The starting design is a 63-residue minibinder, a short strand followed by three helices, and the modelling cannot say with confidence how it sits on its target. That target is a sugar 3,4-ketoisomerase QdtA cupin domain-containing protein from Bacteria candidate phyla.

Target sequence: MEWHAHRFHEDARRRGFYDIIPGLPGEMNFSHMPTGVICGLHMHKQHTDYFSVAKGSILMRLIYEDGHPEEKFVVSEYTRQTIIIPPGVWHGYKALEPTVLIFYINQKFDITDELRRSTQPEDWTMEIK

Starting binder: MKELFFTWKELAKYLRADGLMPKKKFKSEELDEAVEEVFKKLGMKSNDELLEYADKKRKKEFQ

Every structure and outcome here is computed, with no binding experiment behind it. Each design makes one or more replacements in the baseline, meaning the best binder so far, and is ranked against it.

## Design 1: L4H

Q: Up, down, or flat: how does L4H affect predicted binding?

A: Down. The replacement puts a more polar, aromatic histidine in the binder's strand. Neither version has a reliable placement on the target, so contacts cannot explain the drop. The baseline keeps Leu4.

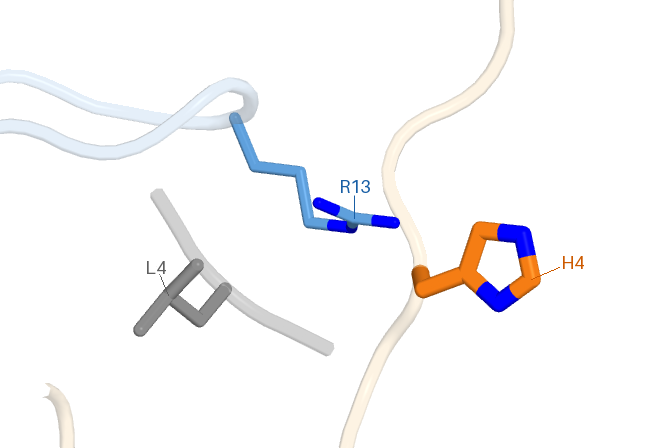
L4H near target Arg13, with the old binder laid onto the new pose, the old side chain in gray, the new one in orange and the target in blue. Dashes in these pictures mark polar contacts in a single prediction; the description keeps to bonds found in a majority of the models.

## Design 2: E3F and L11Q

Q: True or false: with E3F and L11Q, the binder is predicted to bind less well than the baseline.

A: True. The binder loses a negative charge in its opening loop and trades a hydrophobic leucine in helix 1 for polar glutamine. The pose remains uncertain, and the two effects cannot be separated.

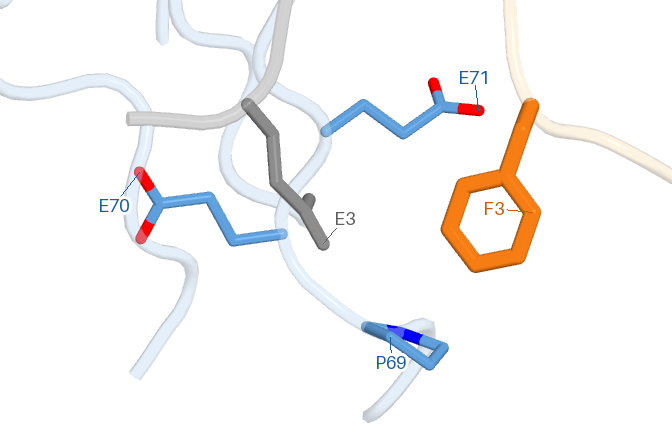
E3F near target Pro69, Glu70 and Glu71, with the old binder laid onto the new pose.

## Design 3: E29Q

Q: Is E29Q a predicted upgrade?

A: No, a downgrade. Glutamine keeps roughly the shape of binder Glu29, in helix 2, but lacks its charge. That hints that the charge matters, though there is no dependable pose to show why.

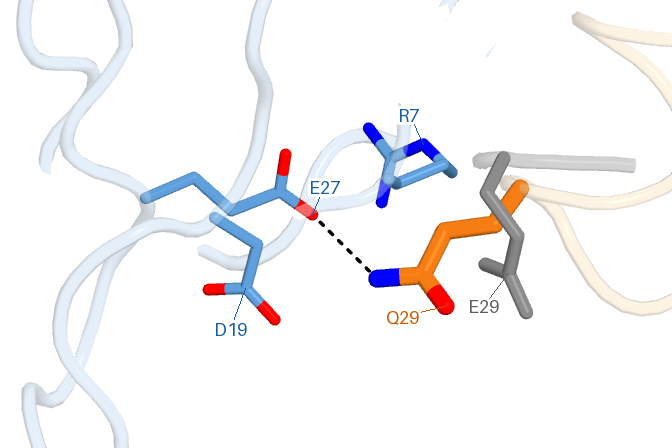
E29Q near target Arg7, Asp19 and Glu27, with the old binder laid onto the new pose.

## Design 4: E29K

Q: Would E29K be expected to strengthen the binder's grip?

A: No, the predicted grip weakens. Lysine reverses the charge at the same helix position, and the placement is still unresolved. Since neutral and positive replacements both lose, this position may prefer an acid.

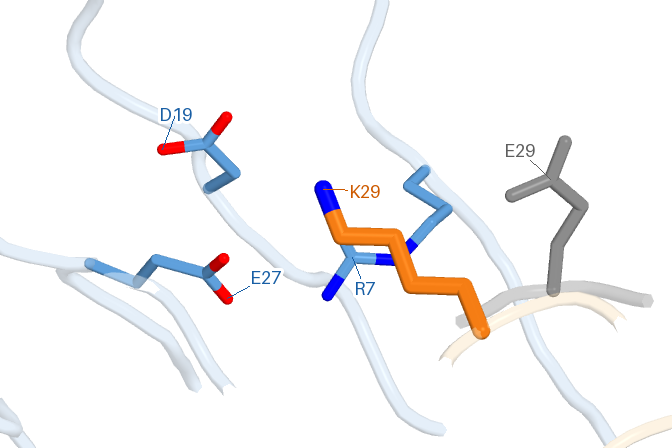
E29K near target Arg7, Asp19 and Glu27, with the old binder laid onto the new pose.

## Design 5: F5K and F39M

Q: Do F5K and F39M send predicted binding up, send it down, or leave it flat?

A: Down. The binder gives up two aromatic rings, one for a charged lysine in the strand and one for a flexible methionine in helix 2. There are no trustworthy contacts to show which replacement is responsible.

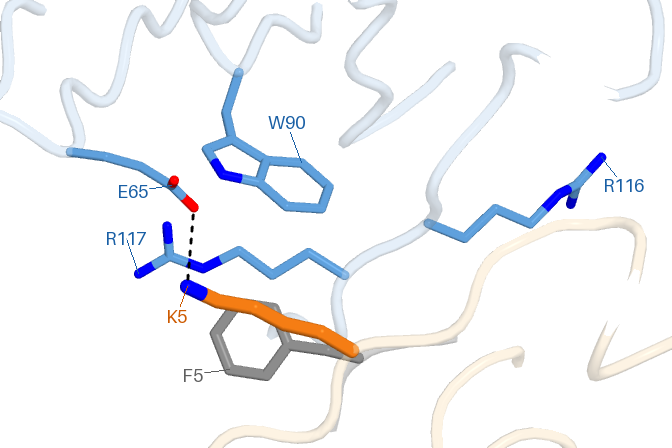
F5K with target Glu65, Trp90, Arg116 and Arg117.

## Design 6: M1T and D48T

Q: True or false: with M1T and D48T, modelled binding falls short of the baseline.

A: True, it falls short. Threonine replaces both the binder's first residue and an acid in helix 3. With the docking still uncertain, the cause is open, and the starting design remains the baseline.

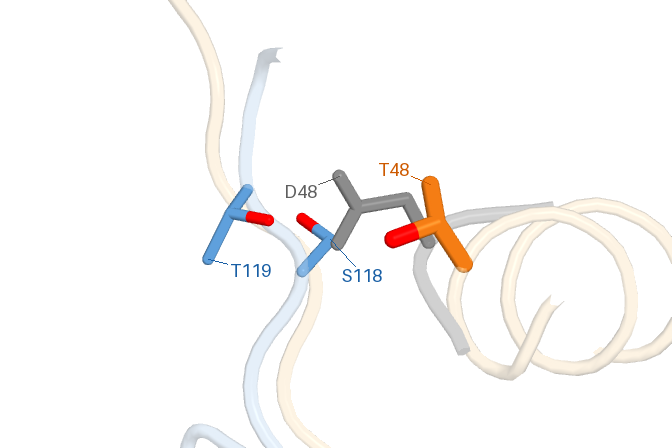
D48T with target Ser118 and Thr119.

## Design 7: F5I

Q: Is F5I an upgrade in the predictions?

A: Yes, a large one. With Phe5 in its strand the binder has no settled placement, whereas with Ile5 it docks confidently, the new side chain resting against target Trp90 and Arg117.

Isoleucine is hydrophobic and branches close to the backbone, a shape that favors strands. It may suit this spot better than a broad phenyl ring or the charged lysine tried alongside F39M. F5I joins the baseline.

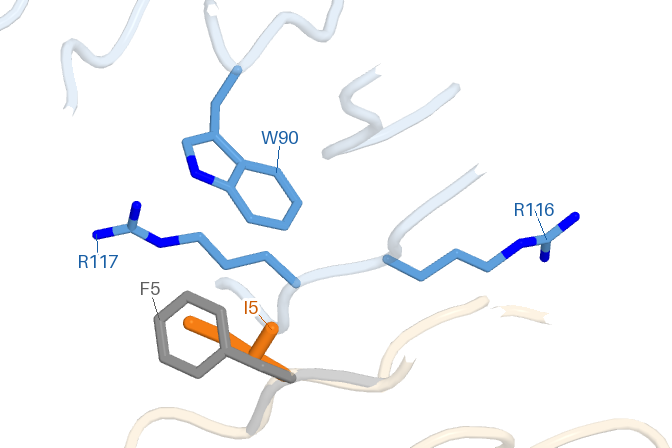
F5I with target Trp90, Arg116 and Arg117.

## Design 8: F6E and S28I

Q: Would F6E and S28I tighten the modelled grip?

A: No, they weaken it greatly. In the baseline, binder Phe6 hydrogen-bonds backbone to backbone with target Arg116. Binder Ser28, in helix 2, nestles against target Tyr18 and Phe109 and hydrogen-bonds to target Glu27.

After the replacements, the pose becomes unreliable. Isoleucine cannot supply serine's hydroxyl, and glutamate may support the strand less well than phenylalanine, so either could be at fault.

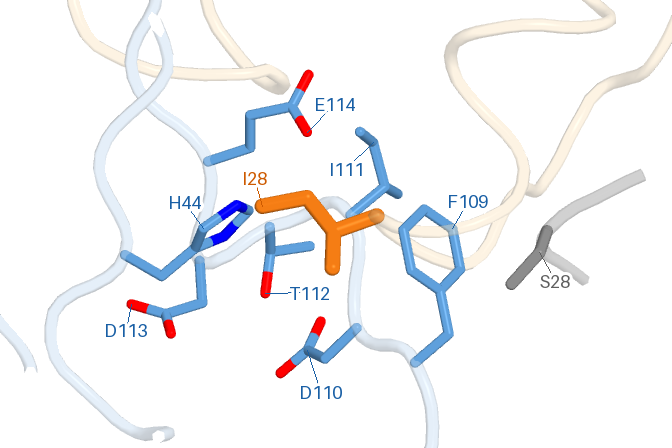
S28I laid onto the earlier pose, among target residues including His44, Phe109, Ile111 and Glu114.

## Design 9: E3K

Q: Up, down, or flat: where does E3K take computed binding?

A: Far down. Binder Glu3, just before the strand, forms a salt bridge with target Arg117. Lys3 still lies against that arginine but puts positive charge beside positive charge, probably turning attraction into repulsion. A new backbone hydrogen bond from binder Lys2 to target Ser118 does not make up for it.

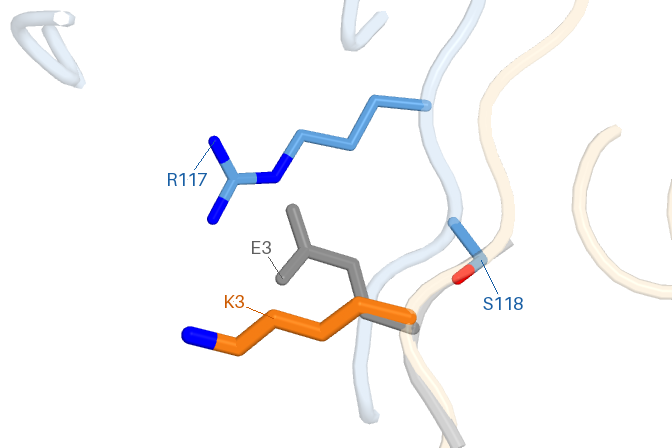
E3K with target Arg117 and Ser118.

## Design 10: L4I

Q: True or false: with L4I, the binder is no longer expected to bind as well as the baseline.

A: False; it is predicted to bind better. Binder Ile4 keeps the backbone hydrogen bonding that Leu4 has with target Ser118. In this model it loses the packing against that serine, and binder Leu11 loses contact with target Arg116.

The contacts therefore don't explain the gain. Isoleucine may simply hold a strand shape better than leucine or histidine. L4I is carried forward with F5I.

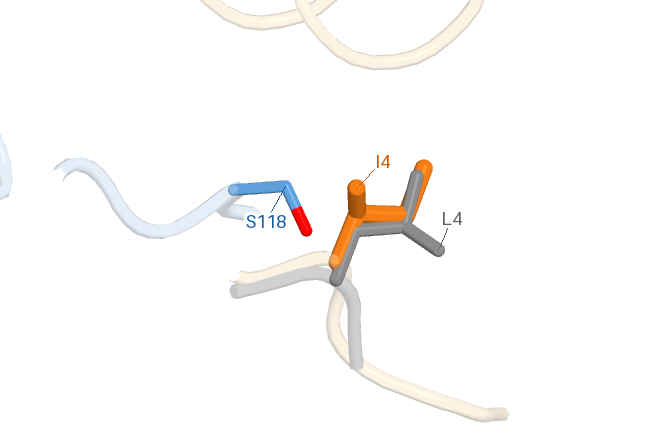
L4I with target Ser118.

## Design 11: E3W and I4D

Q: Are E3W and I4D a computed upgrade?

A: No, a steep downgrade. The baseline ties binder Glu3 to target Arg117 by charge and binder Ile4 to target Ser118 through the backbone, while this design cannot be placed with confidence. Tryptophan cannot form the salt bridge, and aspartate is a poor strand former, so both may contribute.

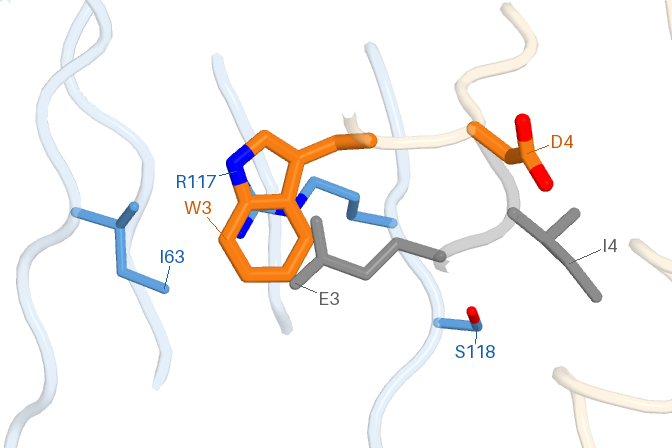
E3W and I4D with target Ile63, Arg117 and Ser118.

## Design 12: F26E

Q: Would F26E give the binder a stronger predicted hold?

A: No, a much weaker one. Binder Phe26, in the loop before helix 2, leans on target Ile111. With glutamate there, no clear pose emerges. A charged group is probably a poor substitute for a ring covering this hydrophobic spot.

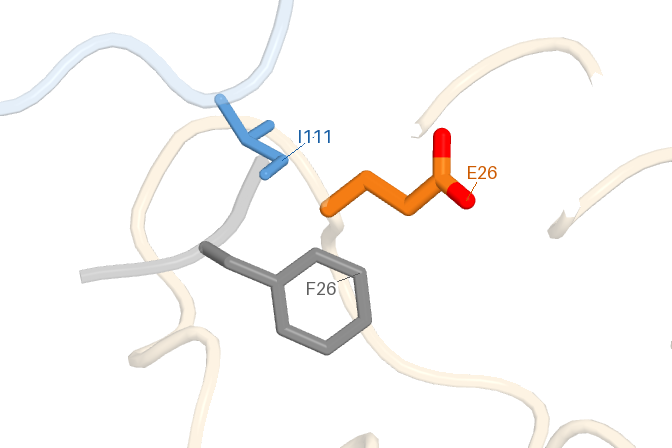
F26E laid onto the earlier pose, with target Ile111.

## Design 13: E29L

Q: Is predicted binding up, down, or flat with E29L?

A: Sharply down. Binder Glu29 lies against target Arg7, Phe8 and Tyr18 and forms a salt bridge with that arginine. Leucine offers hydrophobic bulk without the charge, and the docking turns uncertain. Together with E29Q and E29K, this suggests that the acidic tip is important.

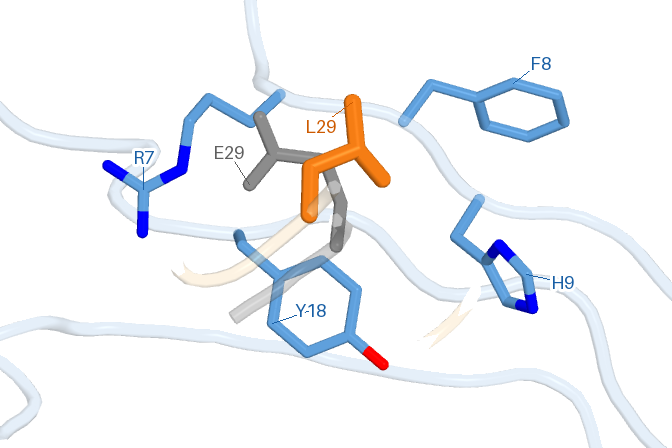
E29L with target Arg7, Phe8, His9 and Tyr18.

## Design 14: K27S and E36Y

Q: True or false: K27S and E36Y leave modelled binding below the baseline.

A: False; it improves. In the binder's loop, Lys27 presses against the similarly charged target Arg7, whereas Ser27 only grazes target Arg7 and Phe109. In helix 2, binder Glu36 has a salt bridge with target Arg13 but also sits against negative target Asp11. Tyr36 gives up the bridge and lies across target Asp11, Ala12 and Arg13. Binder Asp32 also gains a backbone hydrogen bond to that arginine.

Each replacement removes a pairing of like charges, a plausible source of the gain, but neither is tested alone. Both enter the baseline.

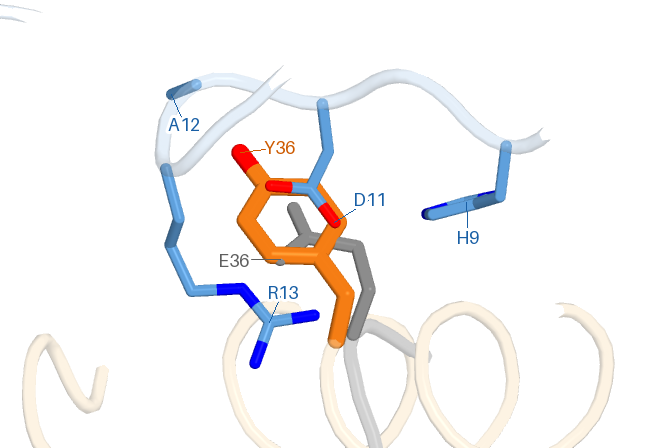
E36Y with target His9, Asp11, Ala12 and Arg13.

## Design 15: W8R and E29D

Q: Do W8R and E29D make a predicted upgrade?

A: No, a major downgrade. Binder Trp8, in helix 1, covers target Ile111 and shares a backbone hydrogen bond with target Glu114, while binder Glu29 reaches target Arg7. The new design has no dependable placement. Arginine may be too polar for the tryptophan's site, and aspartate, though still negative, may be too short for the salt bridge. Their separate costs are unknown.

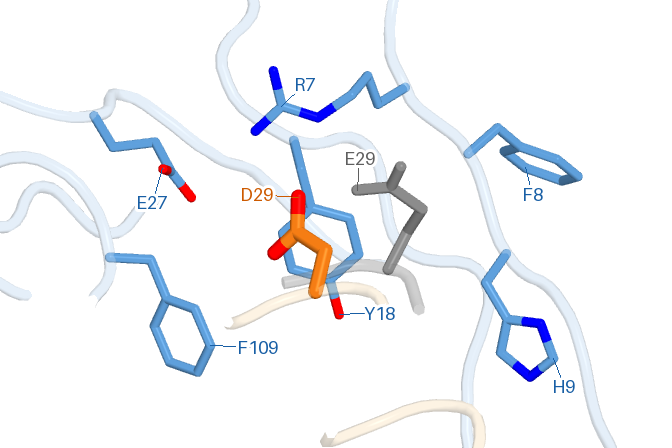
E29D laid onto the earlier pose, with target Arg7, Phe8, His9, Tyr18, Glu27 and Phe109.

## Design 16: F26Q and E33S

Q: Would F26Q and E33S strengthen the computed grip?

A: No, they loosen it. Binder Phe26 touches target Ile111, but Gln26 finds no consistent partner. In helix 2, binder Glu33 rests on target His9, which the shorter Ser33 hardly reaches.

The neighbors shift too. Binder Ser28 leaves target Tyr18 and Glu27 for Asp110 and the backbone of Ile111, binder Glu29 loses target Phe8, and binder Trp8 picks up target Thr112. The new contacts apparently do not repay the lost ones.

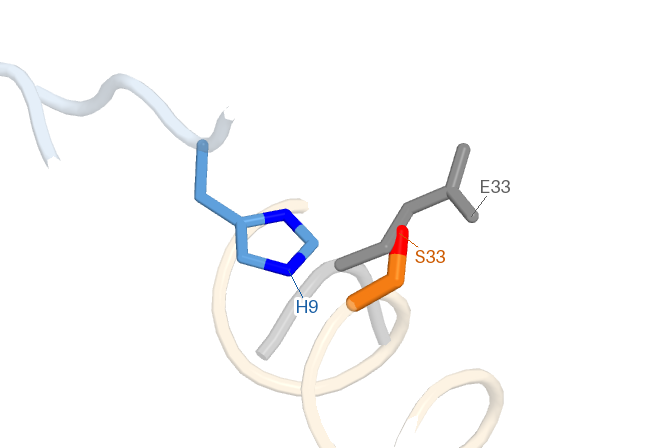
E33S with target His9, the old binder laid onto the new pose.

## Design 17: F39Y

Q: Up, down, or flat: what does F39Y do to expected binding?

A: Down, by a lot. Binder Phe39, in helix 2, sits against target Arg13. Tyr39 keeps that contact, touches target Asp11 and hydrogen-bonds to target Arg116, while binder Tyr36 loses target Ala12.

These contacts don't readily explain so large a drop. The added hydroxyl may be costly to bury, and an extra hydrogen bond is no guarantee of a better design.

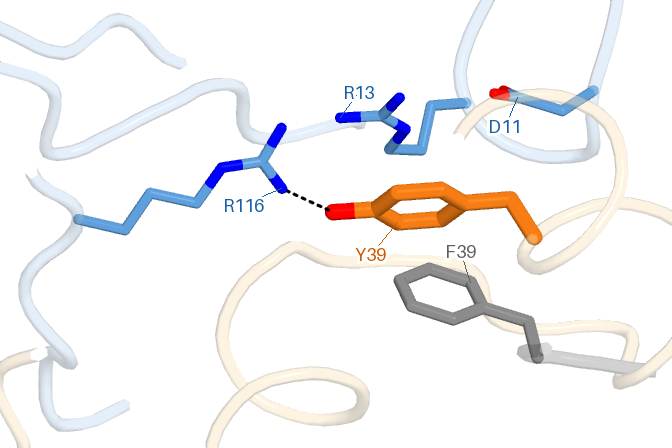
F39Y with target Asp11, Arg13 and Arg116.

## Design 18: T7Y

Q: True or false: with T7Y, predicted binding is weaker than the baseline's.

A: True, far weaker. Binder Thr7, in the strand, fits against target Leu115, and with tyrosine the pose is in doubt. The large ring may crowd this site, or the strand may miss threonine's branched shape.

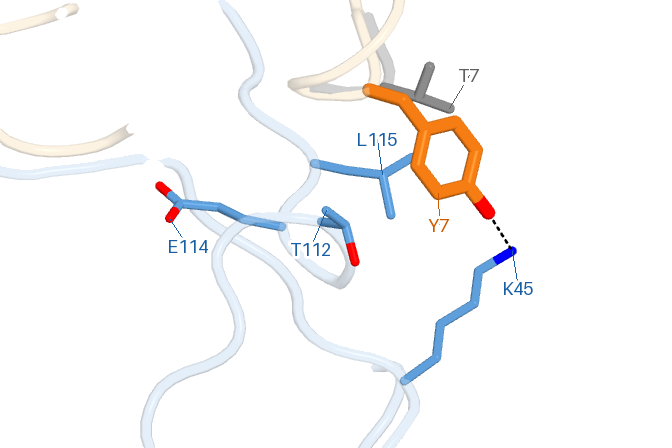
T7Y with target Lys45, Thr112, Glu114 and Leu115.

## Design 19: E3K

Q: Is E3K a predicted upgrade now that the baseline also carries L4I, K27S and E36Y?

A: No, a large downgrade again. The salt bridge from binder Glu3 to target Arg117 gives way to neighboring positive charges. Binder Trp8 gains contact with target Arg116, but binder Ser28 loses its hydrogen bond to target Glu27, and binder Glu29 loses target Phe8. The same outcome on two baselines supports charge mismatch as the cause.

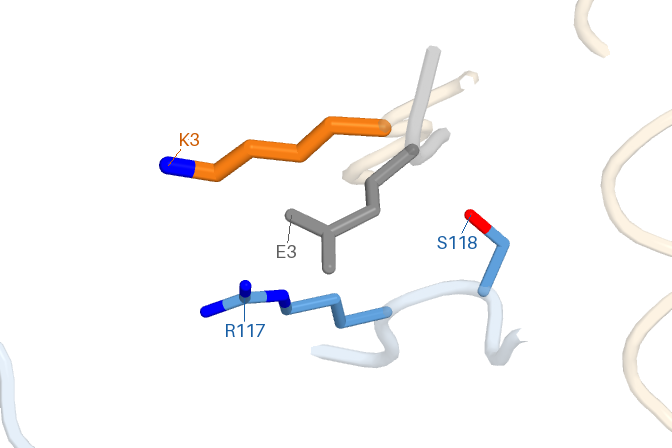
E3K with target Arg117 and Ser118.

## What the predictions favor

The best of the series is design 14, which carries L4I, F5I, K27S and E36Y. It ranks far above the start and has a confidently predicted interface.

Final binder: MKEIIFTWKELAKYLRADGLMPKKKFSSEELDEAVYEVFKKLGMKSNDELLEYADKKRKKEFQ

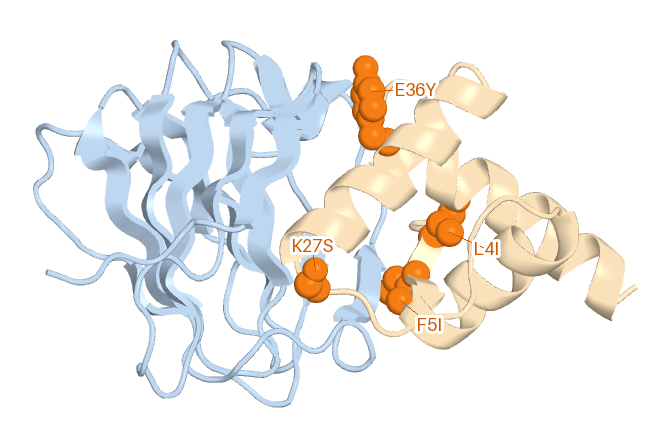
The whole final complex, with the target in pale blue, the binder in pale orange and side chains that differ from the start as orange spheres.

The predictions favor a binder that runs alongside target residues Glu114 to Ser118, joined through the backbones of binder Ile4, Phe6 and Trp8. Branched, strand-friendly side chains suit this stretch: isoleucine at binder positions 4 and 5, the latter against target Trp90 and Arg117, and threonine at 7 against target Leu115. Binder positions 8, 26 and 31 supply hydrophobic cover for target Ile111.

Acids are favored where they meet the target's arginines, with binder Glu3 facing Arg117, Glu29 facing Arg7 and Asp32 facing Arg14. Helix 2 also offers a small hydroxyl at position 28 for target Glu27, a side chain at 33 long enough to reach target His9, and tyrosine at 36 and phenylalanine at 39 beside target Arg13. In helix 3, binder Asn47, Asp48 and Leu51 add contacts along target Arg116 to Thr119. Several of these roles rest on the modelled structure or on paired replacements alone.

The predictions argue against removing the acids at binder positions 3 and 29, putting a charge at 26, enlarging 7 or adding a hydroxyl at 39. They also favor neutral residues at binder positions 27 and 36, taken as a pair, which avoids like charges beside target Arg7 and Asp11.